The target is the heme NO-binding domain-containing protein from Myxococcales bacterium.

Target sequence: MLWAYRAFLMERGYLESVLTRLSDRNRTLLASDDLPSWVDVESFNEAIAAVFDVGGMRLVRDLGAYIADLLVDTRQEPDMEQALERCAKLVSELTSGFQVHFEPLRRVAGRIYIRSVAARQSELAAEAWGAAIERVLQRNCQRAWTLTEDLFEDRGGSTLSVLCDWKRATAAAPDSQRIFAA

Starting binder sequence: SRRRHRAQGPFKSGEEHLAYLIDIAEDEVEDDEEQQEVLAEAIEEAEEQEDIEDAIDIISDFIAEYQANN

In silico complex, binder last:
């Protein structure tokens, strides 16, 4: 996770700008080769906030999508509900501070819950999560979006609920092109 | 785009799903008079659809477009 964060910033030319906004602890972690690892929820919040300070919400969402592309592979999953369930399990296994659960709502709609167990995740972190989930969906669907429904305090941590909505995949086409437009 | 309490559990029908998306869209554009008018037109178009899935797609497409521009 920190390796992907560093790679994103290097690729976009923002590494130095972001480093000046981080604590000494996070700068030291980014300089190390300890990969892949999560730091605590508070360090995660700081990392996302530094990205926001440099490039606004667009850059935060781009980071979320980049991490999803790098760490999550659902392109062979034919059922979006199964893809989202697999993603939730993967994130829960790759992180120590987050527990992720998928709840189907309908064929083309679902809800993902993200619980941070030891500290509250920020609204900026919620946007990064939404963008990551949205990117996973978009690799498999013609149109998808996510919305933060709620972020609330939960016994020293927080629970984030993210609505997922997508357009059913087209059966044809050799690649996943956008077929439907607004 | 602010957090809200949402319905619990799965939607019982496409009509319930559509109603939820309309509520979301109305909340998203609450302070944007121009987009409120665009949404009103989208709702009228959605109500004309014979297939509930097409109506849902109209409102979902509106939400996707609004988020892309804001």
């Amino acid at each position: 996770m920190l390796w992907a964060y560093r790679a994103f910033l290097m690729e976009r030319g923002y590494l130095e700008s972001v480093l000046t906004r981080l604590s000494d602890r996070n700068r030291t972690l980014l300089a190390s080769d300890d990969l892949p690892s999560w730091v605590d929820v508070e360090s995660f919040n700081e990392a996302i906030a530094a990205v926001f300070d440099v490039g606004g919400m667009r850059l935060v969402r781009d980071l979320g999508a980049y991490i999803a592309d790098l760490l999550v592979d659902t392109r062979q999953e034919p059922d979006m509900e199964q893809a989202l369930e697999r993603c939730a399990k993967l994130v829960s296994e790759l992180t120590s501070g987050f527990q992720v659960h998928f709840e189907p709502l309908r064929r083309v709609a679902g809800r993902i819950y993200i619980r941070s167990v030891a500290a509250r995740q920020s609204e900026l972190a919620a946007e990064a999560w939404g963008a990551a989930i949205e990117r996973v969906l978009q690799r498999n669907c013609q149109r998808a979006w996510t919305l933060t429904e709620d972020l609330f305090e939960d016994r020293g941590g927080s629970t984030l609920s993210v609505l997922c909505d997508w357009k059913r995949a087209t059966a044809a086409a050799p690649d996943s092109q956008r077929i439907f437009a607004a | 785009s602010r957090r809200r309490h949402r319905a619990q559990g799965p939607f019982k029908s496409g009509e319930e799903h559509l109603a939820y998306l309309i509520d979301i869209a109305e909340d998203e554009v609450e302070d944007d008079e121009e987009q409120q008018e665009v949404l009103a037109e989208a709702i009228e178009e959605a109500e004309e659809q014979e297939d509930i899935e097409d109506a849902i797609d109209i409102i979902s497409d509106f939400i996707a477009e609004y988020q892309a521009n804001n």

Every structure and every binding effect described here is a computational prediction, not a measurement, so whether any of these designs really binds is unknown.

What happens if the binder trades polar side chains for S1Y/D57V/S60T, one swap in the N-terminal loop and two on helix 3?

The trio is predicted to be very harmful, and the working design stays as it was. S1 has no steady contact to lose, but D57 forms a salt bridge with the target's R143 and lies against K167, while S60 hydrogen-bonds with R143, W145 and D165. The model finds no trustworthy placement for the variant. Valine cannot pair with a positive charge, which may be part of the reason.

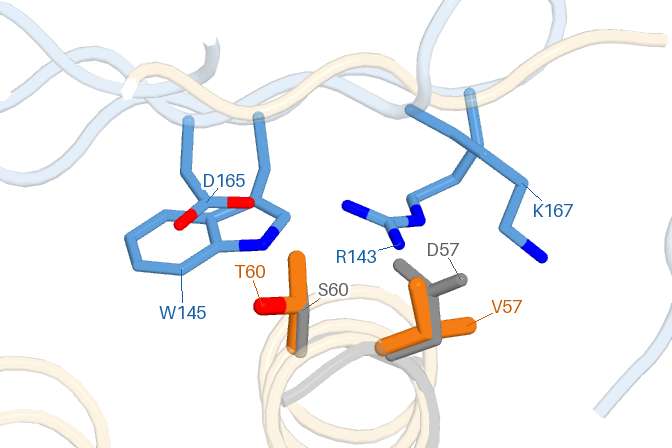
Close-up of S60T and D57V near target residues R143, W145, D165 and K167, with the old side chains gray, the new ones orange and the target blue. The close-ups each come from a single predicted structure, whose polar contacts are dashed; the text follows the consensus of the predictions, so the two can differ.

Can methionine serve at two places on helix 3, as I56M/Q67M?

In this trial the modelled interface deteriorates badly, and neither swap is kept. I56 only grazes the target's R106, whereas the Q67 side chain hydrogen-bonds to the backbone of T146. Methionine cannot replace that bond, but the variant has no reliable pose, so the contacts don't show which swap matters.

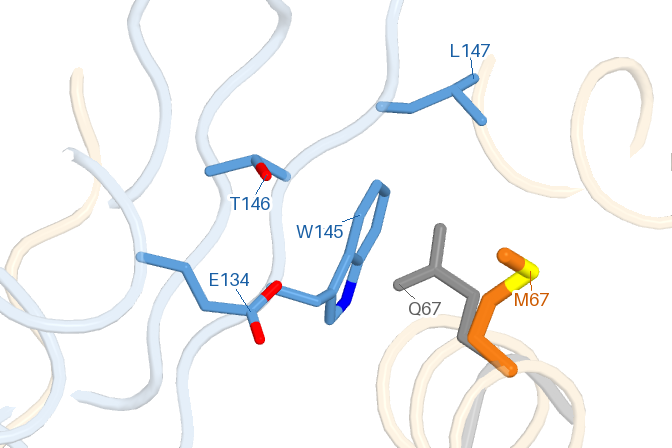
Close-up of Q67M near target residues E134, W145, T146 and L147.

How does the binder respond to R2A/H17T/E53D/I63F, spread over the loop, helix 1 and helix 3?

It underperforms in silico by a wide margin, so the working design is unchanged. Before the swaps, H17 rests on the target's R106, E53 forms a salt bridge with that same arginine, and I63 lies against W145; R2 makes only slight contact with T148. Aspartate keeps the charge of E53 but is shorter, so it may reach R106 less well. With the predicted pose lost, that remains a guess.

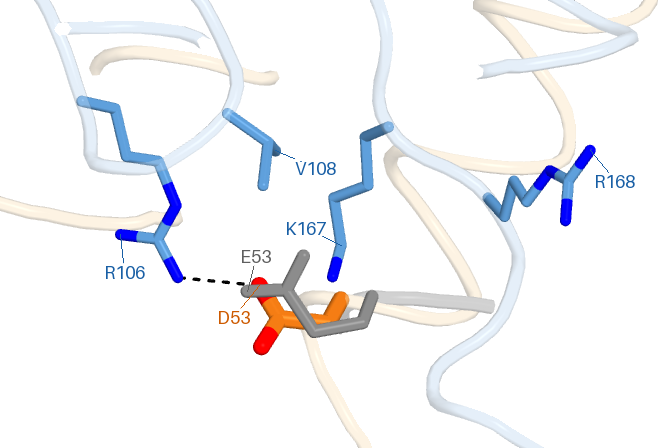
Close-up of E53D near target residues R106, V108, K167 and R168.

Would longer polar side chains help, in the form of A7E/S60Q/A64E?

They are predicted to be strongly harmful and are dropped. A7, in the loop, lightly touches the target's R111. On helix 3, S60 holds its hydrogen bonds to R143, W145 and D165, and the small A64 sits against R143 and W145. No dependable placement survives. Glutamine and glutamate are both much larger than what they replace, so crowding is a plausible cause.

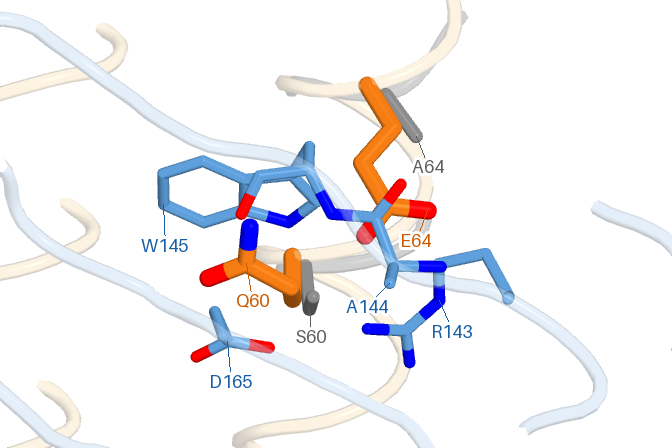
Close-up of S60Q and A64E near target residues R143, A144, W145 and D165.

What if Q67M comes with A68S instead, at the end of helix 3?

This pair outperforms the working design in silico and becomes the new one. The hydrogen bond from Q67 to the backbone of T146 goes, and M67 now lies against the target's W145 and L147. Position 68 has no steady contact before or after. Greasy methionine plausibly suits these two nonpolar neighbors, though the pair was tested together. Q67M also featured in the failed trial with I56M, so its company matters.

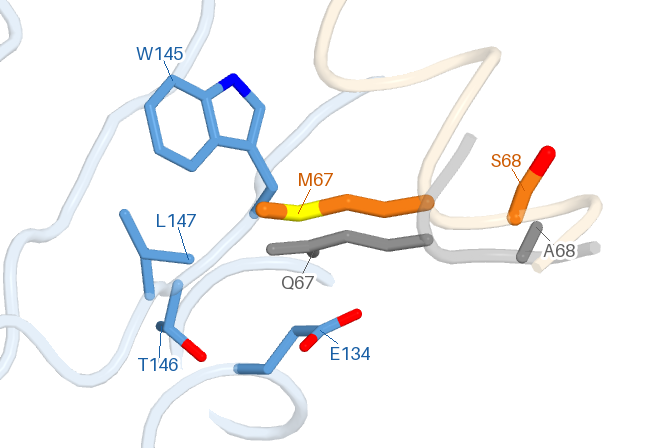
Close-up of Q67M and A68S near target residues E134, W145, T146 and L147.

Can the loop and two helices take P10K/F11P/E28Q/E48A all at once?

They can: the modelled interface improves, and all four swaps are carried forward. K10 keeps the contact with the target's L105, and P11 still touches L105 and R106 despite losing the backbone pairing that F11 had with L105. Q28 on helix 1 stays at the edge of L147, and position 48 on helix 2 touches nothing steadily. Elsewhere, the unchanged R2 gains a salt bridge with E134 and a side-chain hydrogen bond to the backbone of T146. Those new polar contacts may explain the gain, but no single swap can be credited.

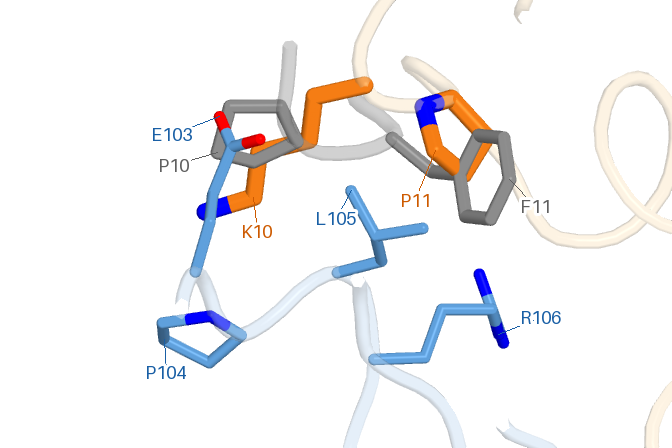
Close-up of P10K and F11P near target residues E103, P104, L105 and R106.

What do two added acids and a greasy residue do, as Q8E/S13E/Q28I?

The trial is predicted to be very harmful, and the working design stands. The backbone of Q8 hydrogen-bonds to the target's R111, but E8 has no steady contact. E13 still only brushes R106, and I28 loses the slight touch on L147. The whole pose shifts, and R2 gives up its bonds to E134 and T146. Losing those anchors fits the decline, though which swap causes the shift is unclear.

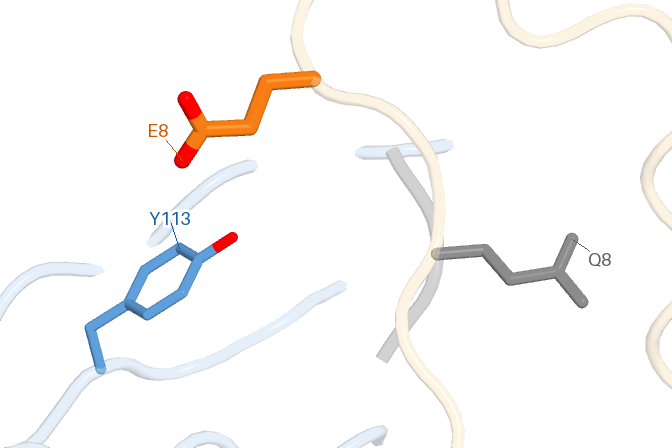
Close-up of Q8E near target residue Y113.

Do near relatives do the same job, in R2K/D61E/M67I, with H5W added?

The set underperforms in silico by a large margin and is discarded. K2 keeps the positive charge of R2 but none of its contacts with the target's E134 and T146. W5 reaches R111 and E149 but loses the backbone pairing with T148. E61 holds R143 and lets go of K167, and I67 keeps W145 but not L147. Similar chemistry isn't enough here, perhaps because size and reach differ.

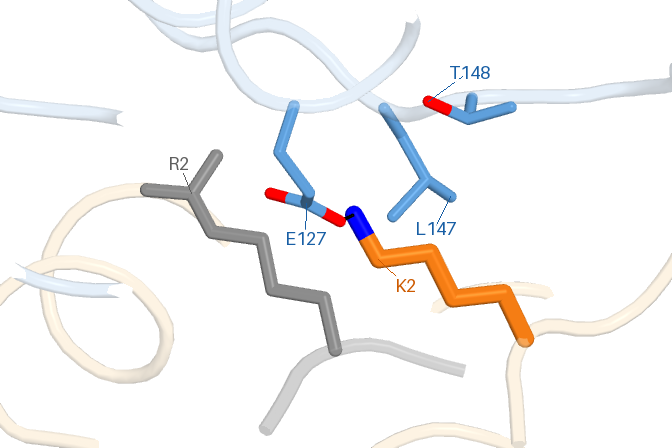
Close-up of R2K near target residues E127, L147 and T148.

Is there room for change at V29T/I56M/D57S, with one swap on helix 1 and two on helix 3?

There is: the trio is predicted to be helpful, and it defines the new working design. T29, like V29, has no steady contact. M56 now lies against the target's R106, which I56 only grazed. S57 gives up the salt bridge with R143 and keeps light contact with R143 and K167. The longer methionine may make up for some of that loss, but the swaps were not separated.

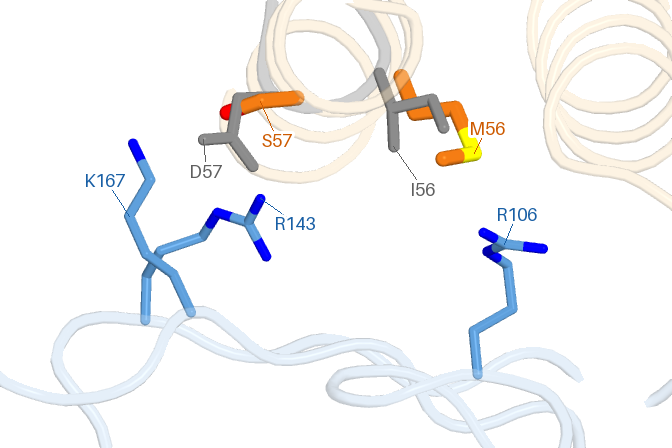
Close-up of I56M and D57S near target residues R106, R143 and K167.

Can helix 3 give up its neighboring polar pair for S60K/D61A?

The modelled interface deteriorates sharply, so both residues stay. S60 hydrogen-bonds with the target's R143, W145 and D165, and D61 forms salt bridges with R143 and K167. The swaps add a positive charge and remove a negative one beside two basic target residues, so repulsion is a likely reason. The variant has no believable pose to confirm it.

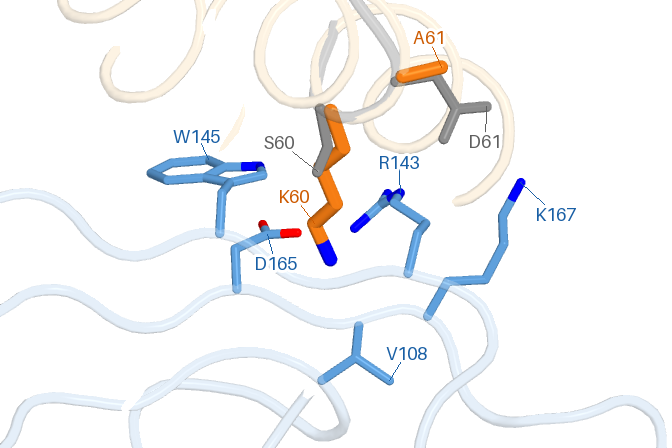
Close-up of S60K and D61A near target residues V108, R143, W145, D165 and K167.

How much do two modest swaps matter, Q8N in the loop and M67I on helix 3?

This pair is predicted to be harmful, though less drastically than many, and it isn't kept. N8 loses the backbone hydrogen bond to the target's R111 and only skims it. I67 stays against W145 but no longer reaches L147. Isoleucine's shorter, branched side chain may cover less of this patch, and either loss could contribute.

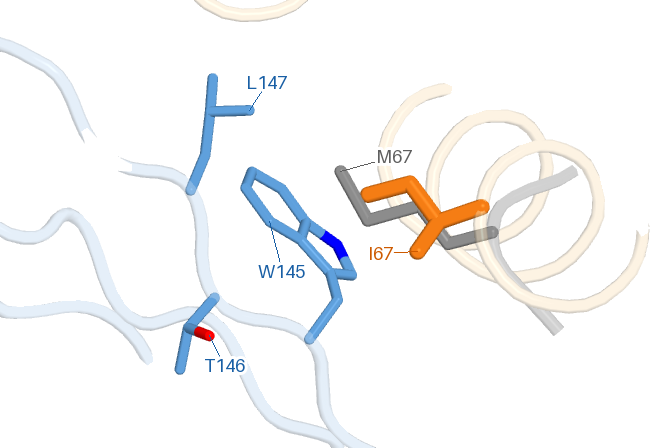
Close-up of M67I near target residues W145, T146 and L147.

What follows from P11F/Q28N/M56K, which restores the original loop phenylalanine?

The result is far worse in silico, and the working design holds. P11 touches the target's L105, Q28 sits at the margin of L147, and M56 rests on R106. Lysine would put a positive charge beside that arginine, a plausible problem, but the prediction offers no firm pose and the three swaps can't be told apart.

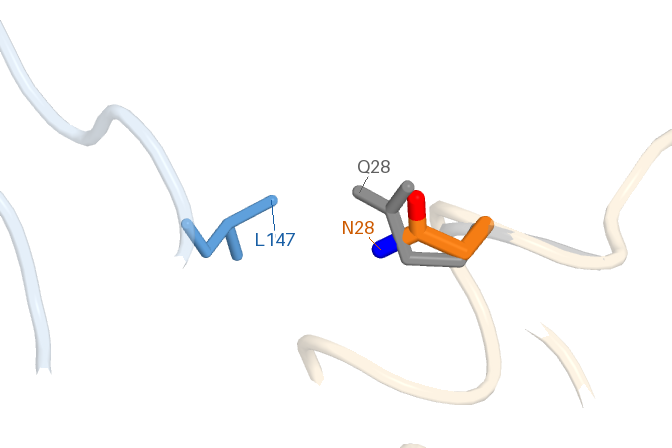
Close-up of Q28N near target residue L147.

Can the loop carry R2L/R6K/A7K/S13Y?

It underperforms heavily in silico, and all four are rejected. L2 loses the salt bridge with the target's E134 and the bond to T146, as an uncharged side chain must. R3 takes up E134 instead. K7 still touches E149 and D150, but its backbone bond to D150 is gone and its charge sits near R111. K6 and Y13 make only light contact, while Q8, K10 and P11 lose theirs. The rearranged loop seems a poor trade.

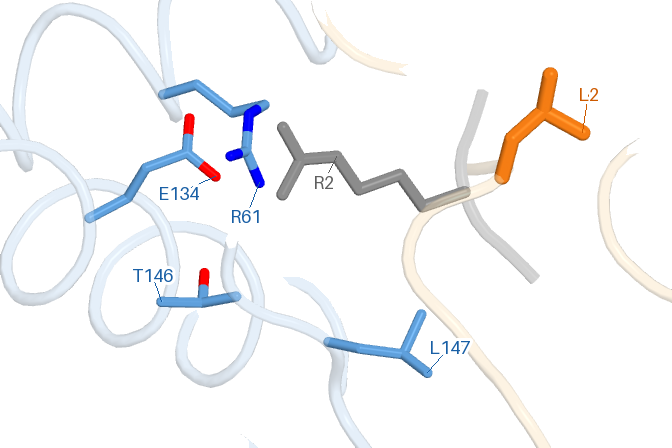
Close-up of R2L near target residues R61, E134, T146 and L147.

Can bulk and grease replace charge in the same loop, as R2W/R4V?

The modelled interface deteriorates greatly, and both arginines remain. W2 settles against the target's E123, E127 and T148, but the bonds to E134 and T146 disappear. V4 loses the salt bridge with E123 and keeps only faint contact with T148, E149 and D150. Neither new side chain can answer the acidic residues with a positive charge, which probably counts against them.

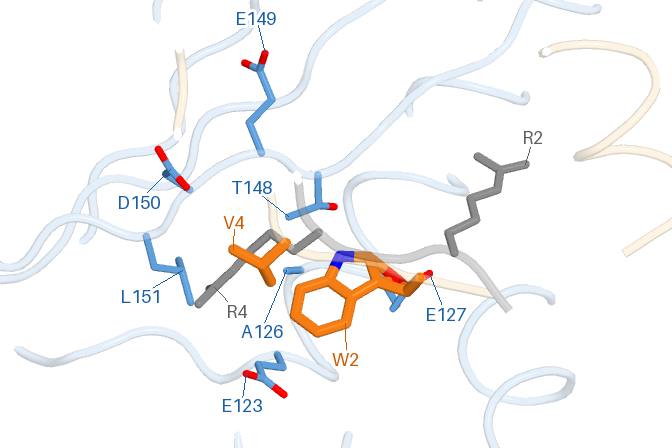
Close-up of R2W and R4V near target residues E123, A126, E127, T148, E149, D150 and L151.

What about resizing the center of the interface with R4H/L21A/S60W?

The trio is predicted to be severely harmful and goes no further. R4 pairs with the target's E123, L21 on helix 1 covers W145, and S60 makes its hydrogen bonds to R143, W145 and D165. Alanine removes grease facing W145, while tryptophan puts great bulk where a small serine fits. Either could be at fault, since the model commits to no pose.

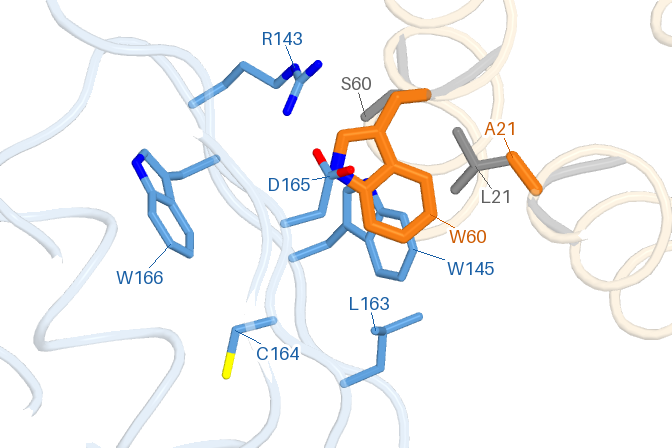
Close-up of L21A and S60W near target residues R143, W145, L163, C164, D165 and W166.

Does R3T/S13A/Q28V/M56W offer a better mix of small and large side chains?

It fares far worse in silico, and the working design is left alone. R3, S13 and Q28 make only slight contacts, with L147 and T148, R106, and L147 respectively, while M56 rests on the target's R106. Tryptophan may be too bulky at 56, but with no confident placement, the contacts don't settle the cause.

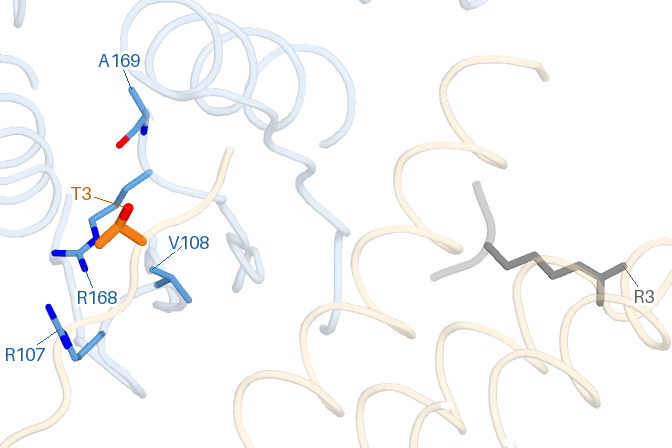
Close-up of R3T near target residues R107, V108, R168 and A169.

The overall best is therefore the design that took in V29T/I56M/D57S on top of the two earlier gains, and it is predicted to be far better than the start.

Final binder sequence: SRRRHRAQGKPKSGEEHLAYLIDIAEDQTEDDEEQQEVLAEAIEEAEAQEDIEDAMSIISDFIAEYMSNN

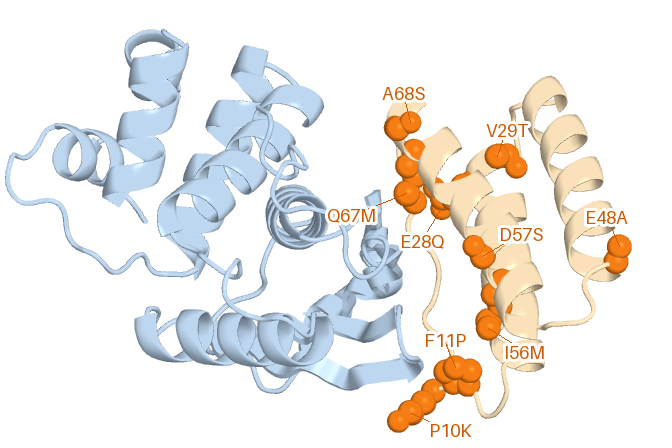
The whole final complex, with the target pale blue, the binder pale orange and the side chains that differ from the start shown as orange spheres.

What does this target want from a binder? The predictions favor a positively charged loop, with R2 and R4 facing the target's acidic E134 and E123; lysine, leucine and tryptophan at 2, and valine at 4, all lose those salt bridges. They favor acids on helix 3, where E53 meets R106 and D61 meets R143 and K167. Position 60 calls for a small polar residue: serine stays, while every trial with threonine, glutamine, lysine or tryptophan there fails, always in company. Nonpolar side chains at 21, 24, 63 and 67 suit W145 and L147, with methionine at 67 reaching both where isoleucine reaches only W145. Methionine is also the best choice seen at 56, beside R106, though it failed in one early pairing. D57 looks replaceable by serine, but not clearly by valine. The things to avoid are extra positive charge near R106, R143 and K167, bulk at 60, and swaps that disturb the loop's backbone bonds to T148, D150 and R111. Most swaps were tried in groups, so these are leanings rather than rules.